# Fitting a minibinder to a DUF1828 domain

A tryptophan on one of the target's strands marks this binding site, with aliphatic side chains, polar groups and loops around it. The target is a DUF1828 domain-containing protein from unclassified Spirulinaceae, possibly just one domain of it. The binder is a helical minibinder of 70 residues. Structures and effects alike are computed by comparing modelled complexes, and none is measured.

Target sequence: MKRAELEALGRSLRRINPSLLRKPADVSTRIWYQGGEPYFDVFVDLKAGEIDWFQVTLRGRFLCWRRDGTGWQTGTTNELQTEVQVLYPASKTVTLDDTLDGQFVHCVQSLLATRADDPLLGRLAAFCTQAYLQVS

Starting binder: MTREEALDEFARLAAEAVGVEGFSPLTRHYLLIVLAFRYGPDWHRRATREKLREWARELAPYLREWLREQ

This is the structural model for those sequences.
Amino acid sequence: MKRAELEALGRSLRRINPSLLRKPADVSTRIWYQGGEPYFDVFVDLKAGEIDWFQVTLRGRFLCWRRDGTGWQTGTTNELQTEVQVLYPASKTVTLDDTLDGQFVHCVQSLLATRADDPLLGRLAAFCTQAYLQVS
Amino acid sequence: MTREEALDEFARLAAEAVGVEGFSPLTRHYLLIVLAFRYGPDWHRRATREKLREWARELAPYLREWLREQ
Repeated sequence: MKRAELEALGRSLRRINPSLLRKPADVSTRIWYQGGEPYFDVFVDLKAGEIDWFQVTLRGRFLCWRRDGTGWQTGTTNELQTEVQVLYPASKTVTLDDTLDGQFVHCVQSLLATRADDPLLGRLAAFCTQAYLQVS
Repeated sequence: MTREEALDEFARLAAEAVGVEGFSPLTRHYLLIVLAFRYGPDWHRRATREKLREWARELAPYLREWLREQ
């Protein structure tokens, strides 16, 4: 993906009004950034200031991390999804990759890094580099 | 009511509430995520026309704000 496209995608991310969101009782903050094209979203749940769940979806692909020991996952979203379960723990509406897709991880890391002006997106960009340590 | 049927009916009611004829795919995606996050992943199972109208009125100010930013 070209640099200009990564920058355009990053610029399109807007934080959605938190008053809209109903969060799980054990999550202190739930945050949603919607991108400028359908099926481009960034979701973050914070628990006591720590990342509890992080997910990026873009053009039918996803990158997800969960603190529950699952770790990093990449995969394909179902573009004909009938439910929003992709926004919560994994469901049959997604197909997991057998091994982490390093190219997609790099794409997401680069995309988020264009938004270091937003402290949380910058933090998530740095956090994405940990996914490379999981590749064996 | 299926999730797709409920979303179609909700989108129609929300468009009325904000004074537009319909929504782009981007806006429909926004509505789907908002419904799931605000009313739960099974929101469509509780959807009646009356409930959908109530939710459309409740969400209209947020949808207007979002549309202005597009």

The binder starts with its second helix across target W32 and its third beside target S19, L20 and Q34. Every mutation is in the binder, and each mutant is compared with the template, the best design so far.

## D42E

Binder D42 sits in a loop and has no steady contact with the target. Does D42E improve the fit?

Prediction: No, binding is essentially unchanged. The longer acid only grazes target Q85, probably too lightly to matter. The template stays.

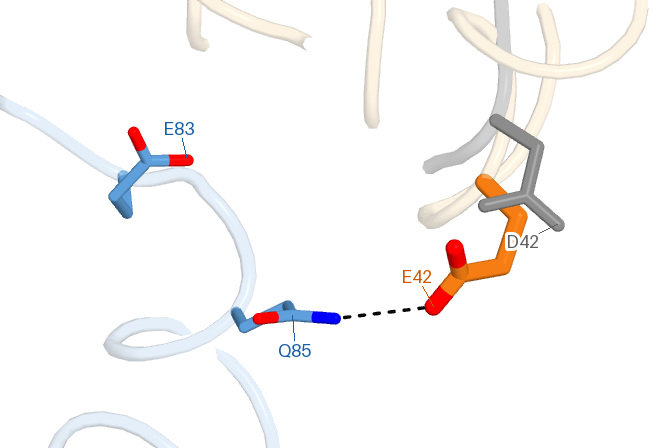
D42E near target E83 and Q85, with the old side chain gray, the new one orange and target residues blue. Each close-up shows one of several predicted models, with close polar atoms joined by dashes; the discussion ignores those that don't recur across predictions.

## R3H, L26T and I33F

Binder R3, in the first helix, brushes target T82. In the second helix, L26 rests on target G36, E37 and P38, and I33 on target W32 and F43. Where does this mutant stand relative to the template?

Prediction: Behind it. H3 has no steady partner, and T26 only skims the target from Q34 to P38. F33 keeps the old contacts and adds target D41. Binder H29 gains target Q34, but binder Y30 loses target W32. Thinner packing may explain the decline, though no single mutation can be blamed.

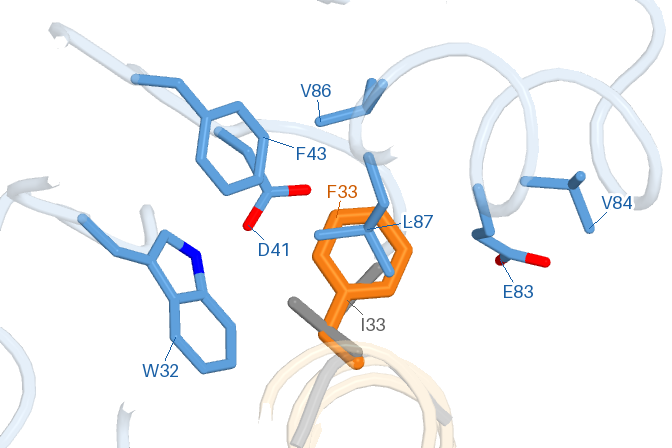
I33F with target W32, D41, F43 and nearby residues.

## L26N

Binder L26 covers the target's G36–P38 loop. Might an asparagine here be expected to bind more poorly?

Prediction: Yes, poorer binding is expected. The mutant cannot be placed on the target with confidence, so its contacts are unknown. Glycine and proline offer largely nonpolar surfaces, which plausibly suit leucine better than a polar amide.

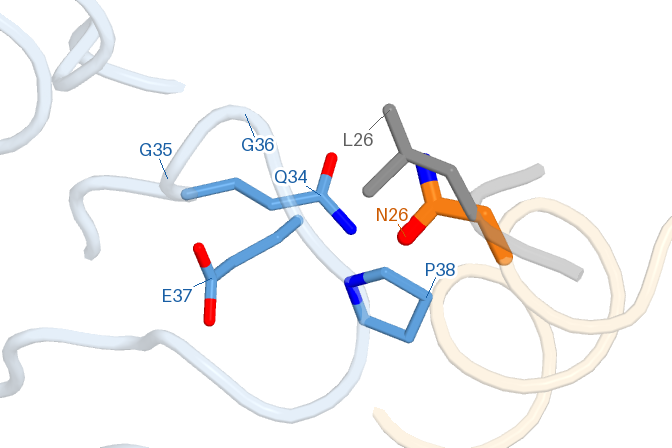
L26N beside target residues Q34 through P38.

## R3H, P25E and Y62Q

Binder R3 and P25 lightly touch target T82 and P38, respectively. Binder Y62, in the third helix, lies against target S19 and L20. Would these mutations be a step backward?

Prediction: Yes, binding worsens. H3 makes no steady contact, E25 settles on target P38, and Q62 holds L20 but not S19. Binder A36 and P41 gain target Y88, while binder Y30 and V34 lose target I16 and L20, respectively. Poorer coverage of that hydrophobic patch may be the cost, but the mutations are not tested separately.

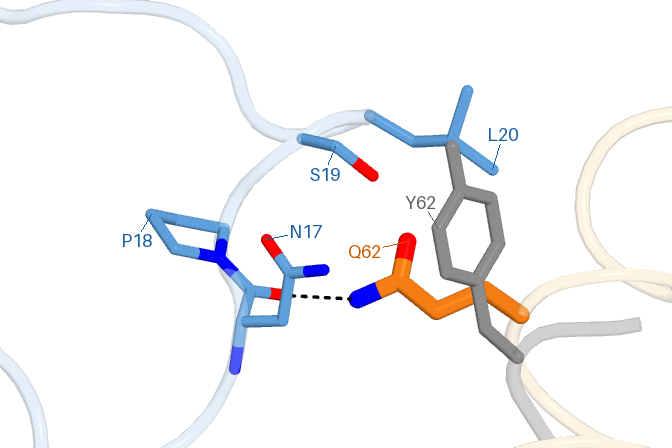
Y62Q with target N17, P18, S19 and L20.

## F37L

Binder F37, in the second helix, leans on target L21, R30 and F43. True or false: F37L strengthens binding.

Prediction: True, binding improves. L37 keeps target L21 and F43, gives up R30 and gains W32 and Y88. A smaller, branched side chain may fit among these aromatic rings more easily than another rigid ring does. This mutant becomes the template.

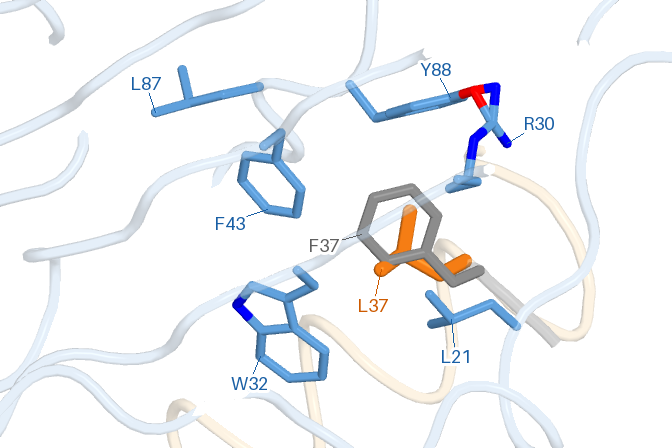
F37L among target L21, R30, W32, F43, L87 and Y88.

## W66Y

Binder W66, in the third helix, hydrogen-bonds to target Q34. Would a tyrosine here make binding weaker or stronger?

Prediction: Stronger, most likely. Y66 retains a hydrogen bond to target Q34 and packs against R14, I16 and Q34. Binder Y30 leaves Q34, while binder L26 now touches it and forms a backbone hydrogen bond with it. The slimmer ring seems to allow closer packing while still supplying a polar group. W66Y joins the template.

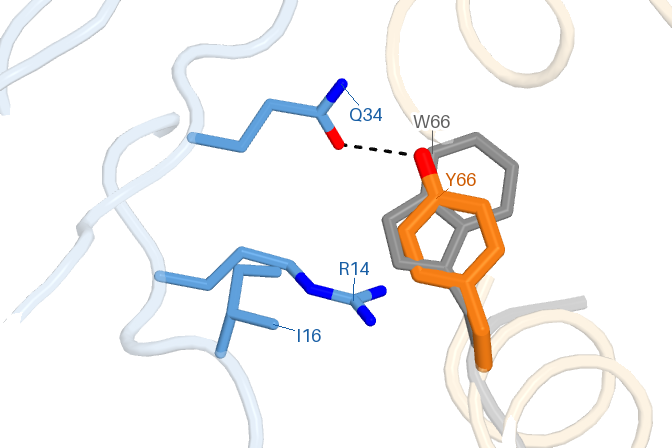
W66Y with target R14, I16 and Q34.

## H29S, Y30F and L32H

All these positions lie in the binder's second helix. H29 touches target P38, Y39 and D41, hydrogen-bonding to D41 and the Y39 backbone. Y30 rests on target I16 and W32, and L32 grazes target T82. Does the combination improve complementarity?

Prediction: Yes, binding improves, and the binder shifts its position. S29 keeps target P38 and Y39 without the hydrogen bonds. F30 adds target L20, and binder H32 both packs against and hydrogen-bonds to target Y39. Binder L26 loses target P38, V34 loses target L20, and R38 loses a backbone hydrogen bond to target R22.

Phenylalanine plausibly suits the hydrophobic patch, and histidine gives Y39 a new polar partner, but the credit belongs to the set. All three mutations are carried forward.

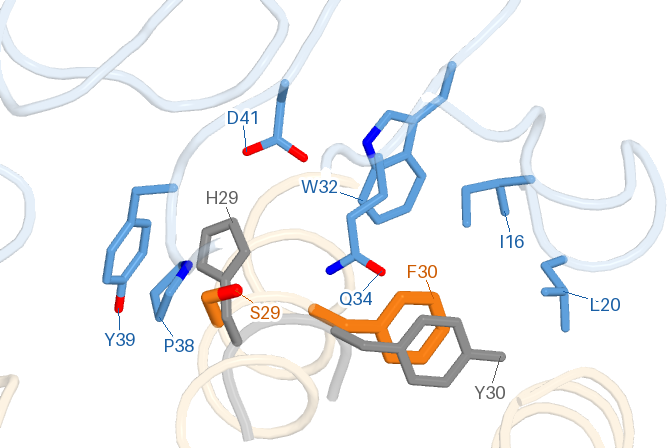
H29S and Y30F with target I16, L20, W32, Q34, P38, Y39 and D41.

## R3Y, D42N and Y62R

Binder R3 now rests on target L80, D42 has no steady partner, and Y62 covers target S19 and L20. How does this mutant compare with the template?

Prediction: It falls far behind. Neither Y3 nor N42 makes steady contact, and R62 keeps only target L20. Binder H32 also loses its hydrogen bond to target Y39. That loss and the missing ring at position 62 are both plausible causes, which this mutant cannot separate.

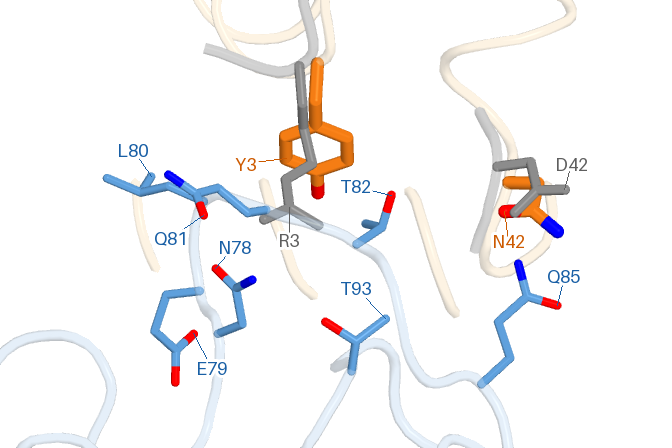
R3Y and D42N with target N78 through T82, Q85 and T93.

## R3L

Binder R3 contacts target L80. Might replacing it with leucine, and nothing else, weaken binding?

Prediction: No, binding should be similar. L3 leaves L80 and just brushes target V84 and V86. The arginine's contact therefore looks dispensable, though leucine offers no clear gain. The template keeps R3.

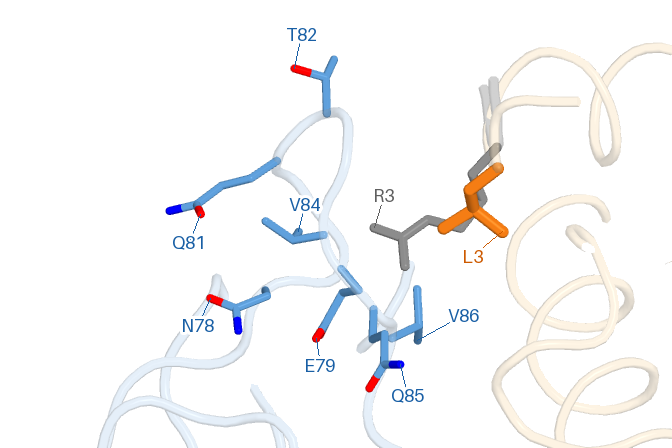
R3L near target N78, E79, Q81, T82, V84, Q85 and V86.

## H32I

Binder H32 lies against target Y39 and hydrogen-bonds to it. Would H32I set the binder back?

Prediction: Yes, binding worsens. I32 packs on target Y39 and E83, but its side chain cannot hydrogen-bond. The binder shifts, S29 gains a hydrogen bond to target Q34, and V34 regains target L20. These gains apparently fail to compensate, suggesting that Y39 is better served by a polar ring than by hydrophobic contact alone.

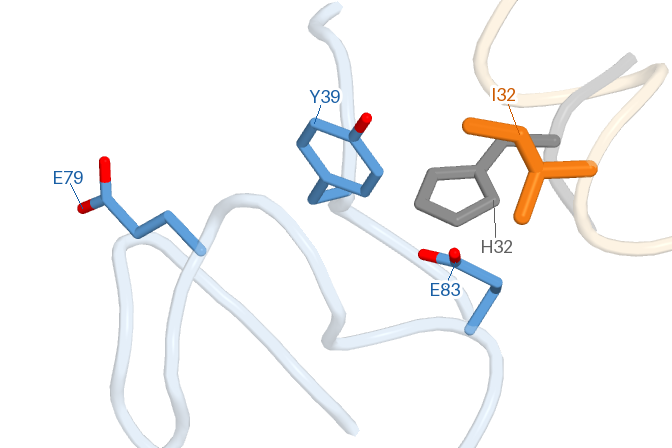
H32I with target Y39, E79 and E83.

## A36T

Binder A36, in the second helix, sits against target S91. True or false: A36T tightens binding.

Prediction: False; binding is essentially unchanged. The binder shifts so that T36 meets target V84 and binder P41 meets target Y88. This looks like an even exchange of peripheral contacts, and A36 stays.

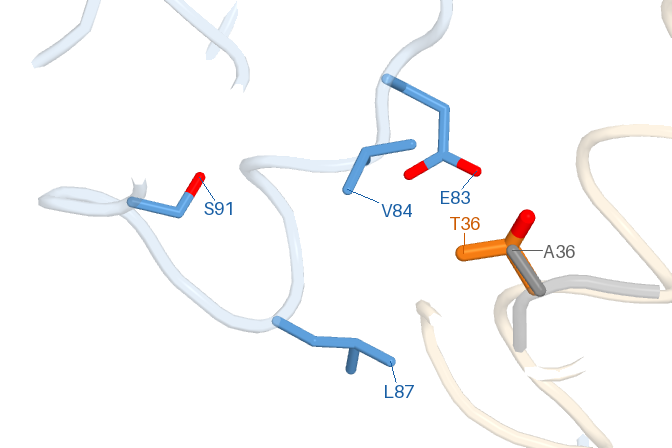
A36T with target E83, V84, L87 and S91.

## E65M

Binder E65, in the third helix, hydrogen-bonds to target N17. Would the methionine mutant bind more weakly or more strongly?

Prediction: Probably neither; the two are roughly equal. M65 packs against N17, and binder P41 gains target S91. Packing may make up for the lost bond, or the bond may be worth little where water competes for it. E65 stays.

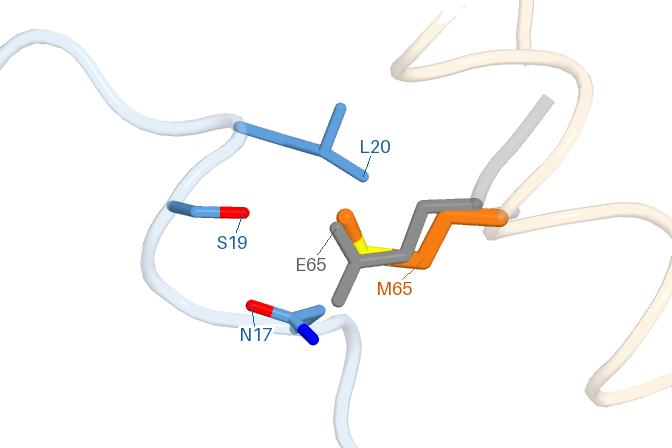
E65M beside target N17, S19 and L20.

## R3Q, R28Q and S29A

Binder R3 touches target L80. In the second helix, R28 grazes target Y39, and S29 rests on target P38 and Y39. Do these mutations improve the interface?

Prediction: No, binding worsens greatly. No reliable placement emerges for the mutant, so contacts cannot explain the result. Since position 3 tolerates leucine, suspicion leans toward the mutations near Y39, but glutamine there is not tested alone.

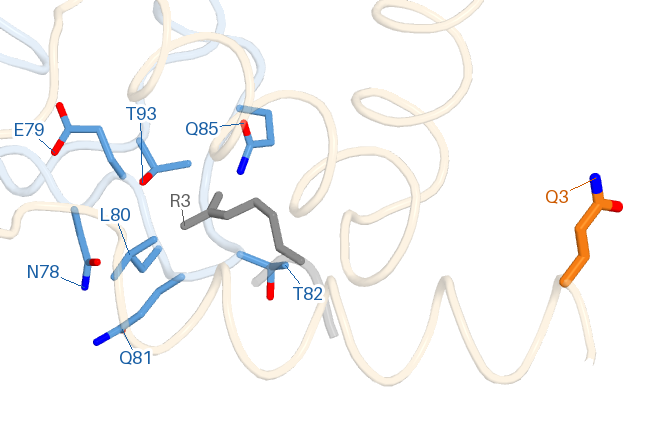
R3Q, overlaid on the template's pose, with target N78 through T82, Q85 and T93.

## S29H, L37F and Y62H

Binder S29 contacts target P38 and Y39, L37 now rests on target W32, and Y62 lies on target S19 and L20. The mutations at 29 and 37 restore starting residues. Where does this mutant stand?

Prediction: Behind the template. H29 recovers its hydrogen bond to target D41, F37 reaches target L21, R30, W32, F43 and Y88, and H62 holds only L20. The binder shifts, and L26 regains target P38, but binder H32 loses target Y39 altogether. The larger side chains at 29 and 37 may displace the helix, although Y62H could also contribute. More contacts need not mean a better fit.

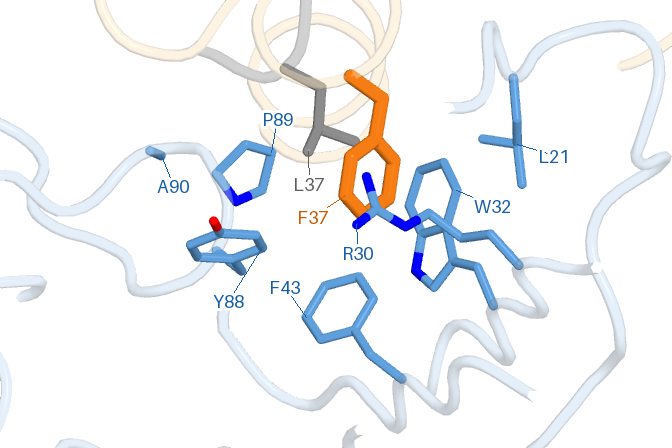
L37F with target L21, R30, W32, F43, Y88, P89 and A90.

## F30W, D42Q and E69F

Binder F30 packs on target I16, L20 and W32, while D42 has no steady contact. E69, in the third helix, makes a backbone hydrogen bond with target R14. Might this mutant bind more poorly?

Prediction: No, binding should be similar. W30 trades target I16 for Q34, Q42 stays unengaged, and F69 lies against target R14. Binder V34 regains target L20. Position 30 seems to accept a larger ring, though opposing effects could be cancelling. The template is unchanged.

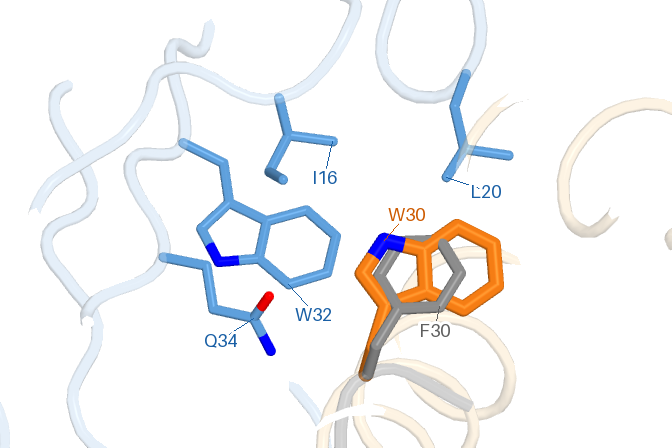
F30W with target I16, L20, W32 and Q34.

## R38E

Binder R38, in the second helix, lies against target R22, bringing like charges together. Would R38E be a step backward?

Prediction: No, more like standing still. E38 keeps the contact and forms a salt bridge with R22. Such a pair may add little when both charges are already well hydrated. R38 stays.

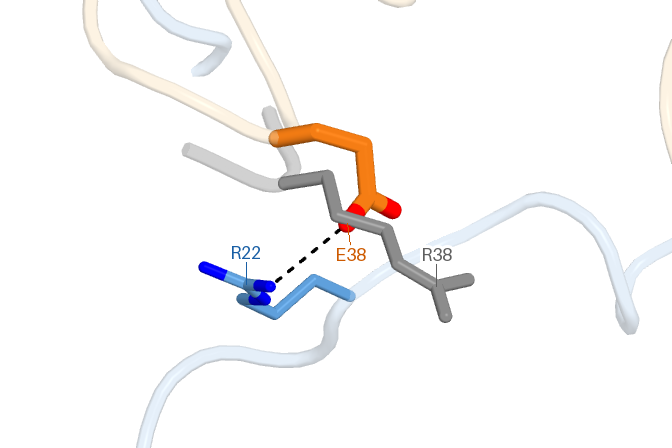
R38E beside target R22.

## R3Y, P41Q and E69Q

Binder R3 touches target L80, the loop residue P41 grazes target S91, and E69 has its backbone hydrogen bond with target R14. True or false: these mutations strengthen binding.

Prediction: False; binding gets weaker. Q41 hydrogen-bonds to the backbone of target Y88, but Y3 and Q69 have no steady contacts. Binder H32 again loses its hydrogen bond to target Y39. That loss may matter, though it cannot be traced to one mutation.

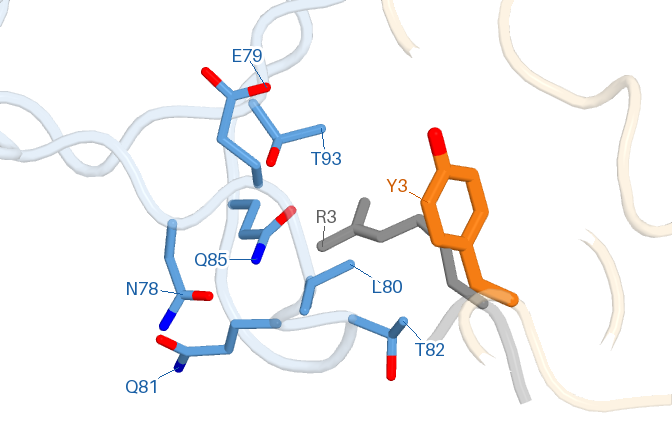
R3Y with target N78 through T82, Q85 and T93.

## The resulting design

The best design carries H29S, Y30F, L32H, F37L and W66Y. It is predicted to bind far better than the starting binder, with a confidently modelled interface.

Final binder: MTREEALDEFARLAAEAVGVEGFSPLTRSFLHIVLALRYGPDWHRRATREKLREWARELAPYLREYLREQ

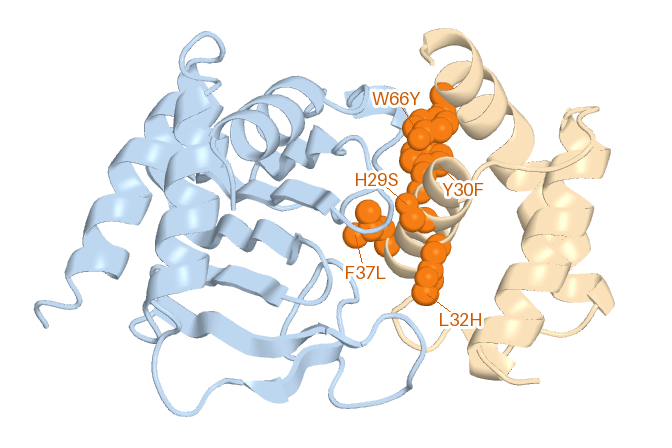
The whole final complex, with the target pale blue, the binder pale orange and side chains that differ from the start as orange spheres.

## What does this target want from a binder?

The predictions favor hydrophobic side chains around target W32, supplied by binder F30, I33, V34 and L37. Leucine does better than phenylalanine at 37. Position 30 appears suited to an aromatic ring, which also covers target I16 and L20.

Around this core, the models favor leucine at binder position 26 against the target's G36 and E37, and tyrosine at 66 to pack on target I16 and hydrogen-bond to Q34. They also favor histidine at 32 for its hydrogen bond to target Y39, with serine at 29 beside it, although serine's own contribution is not isolated. Tyrosine at 62, over target S19 and L20, looks worth keeping: every replacement loses S19 and fares worse, but always alongside other mutations.

The predictions argue against small polar residues at 26 and against changes that break the bond between binder H32 and target Y39. Single substitutions at binder positions 3, 36, 38, 42 and 65 make little computed difference, even when one adds a salt bridge.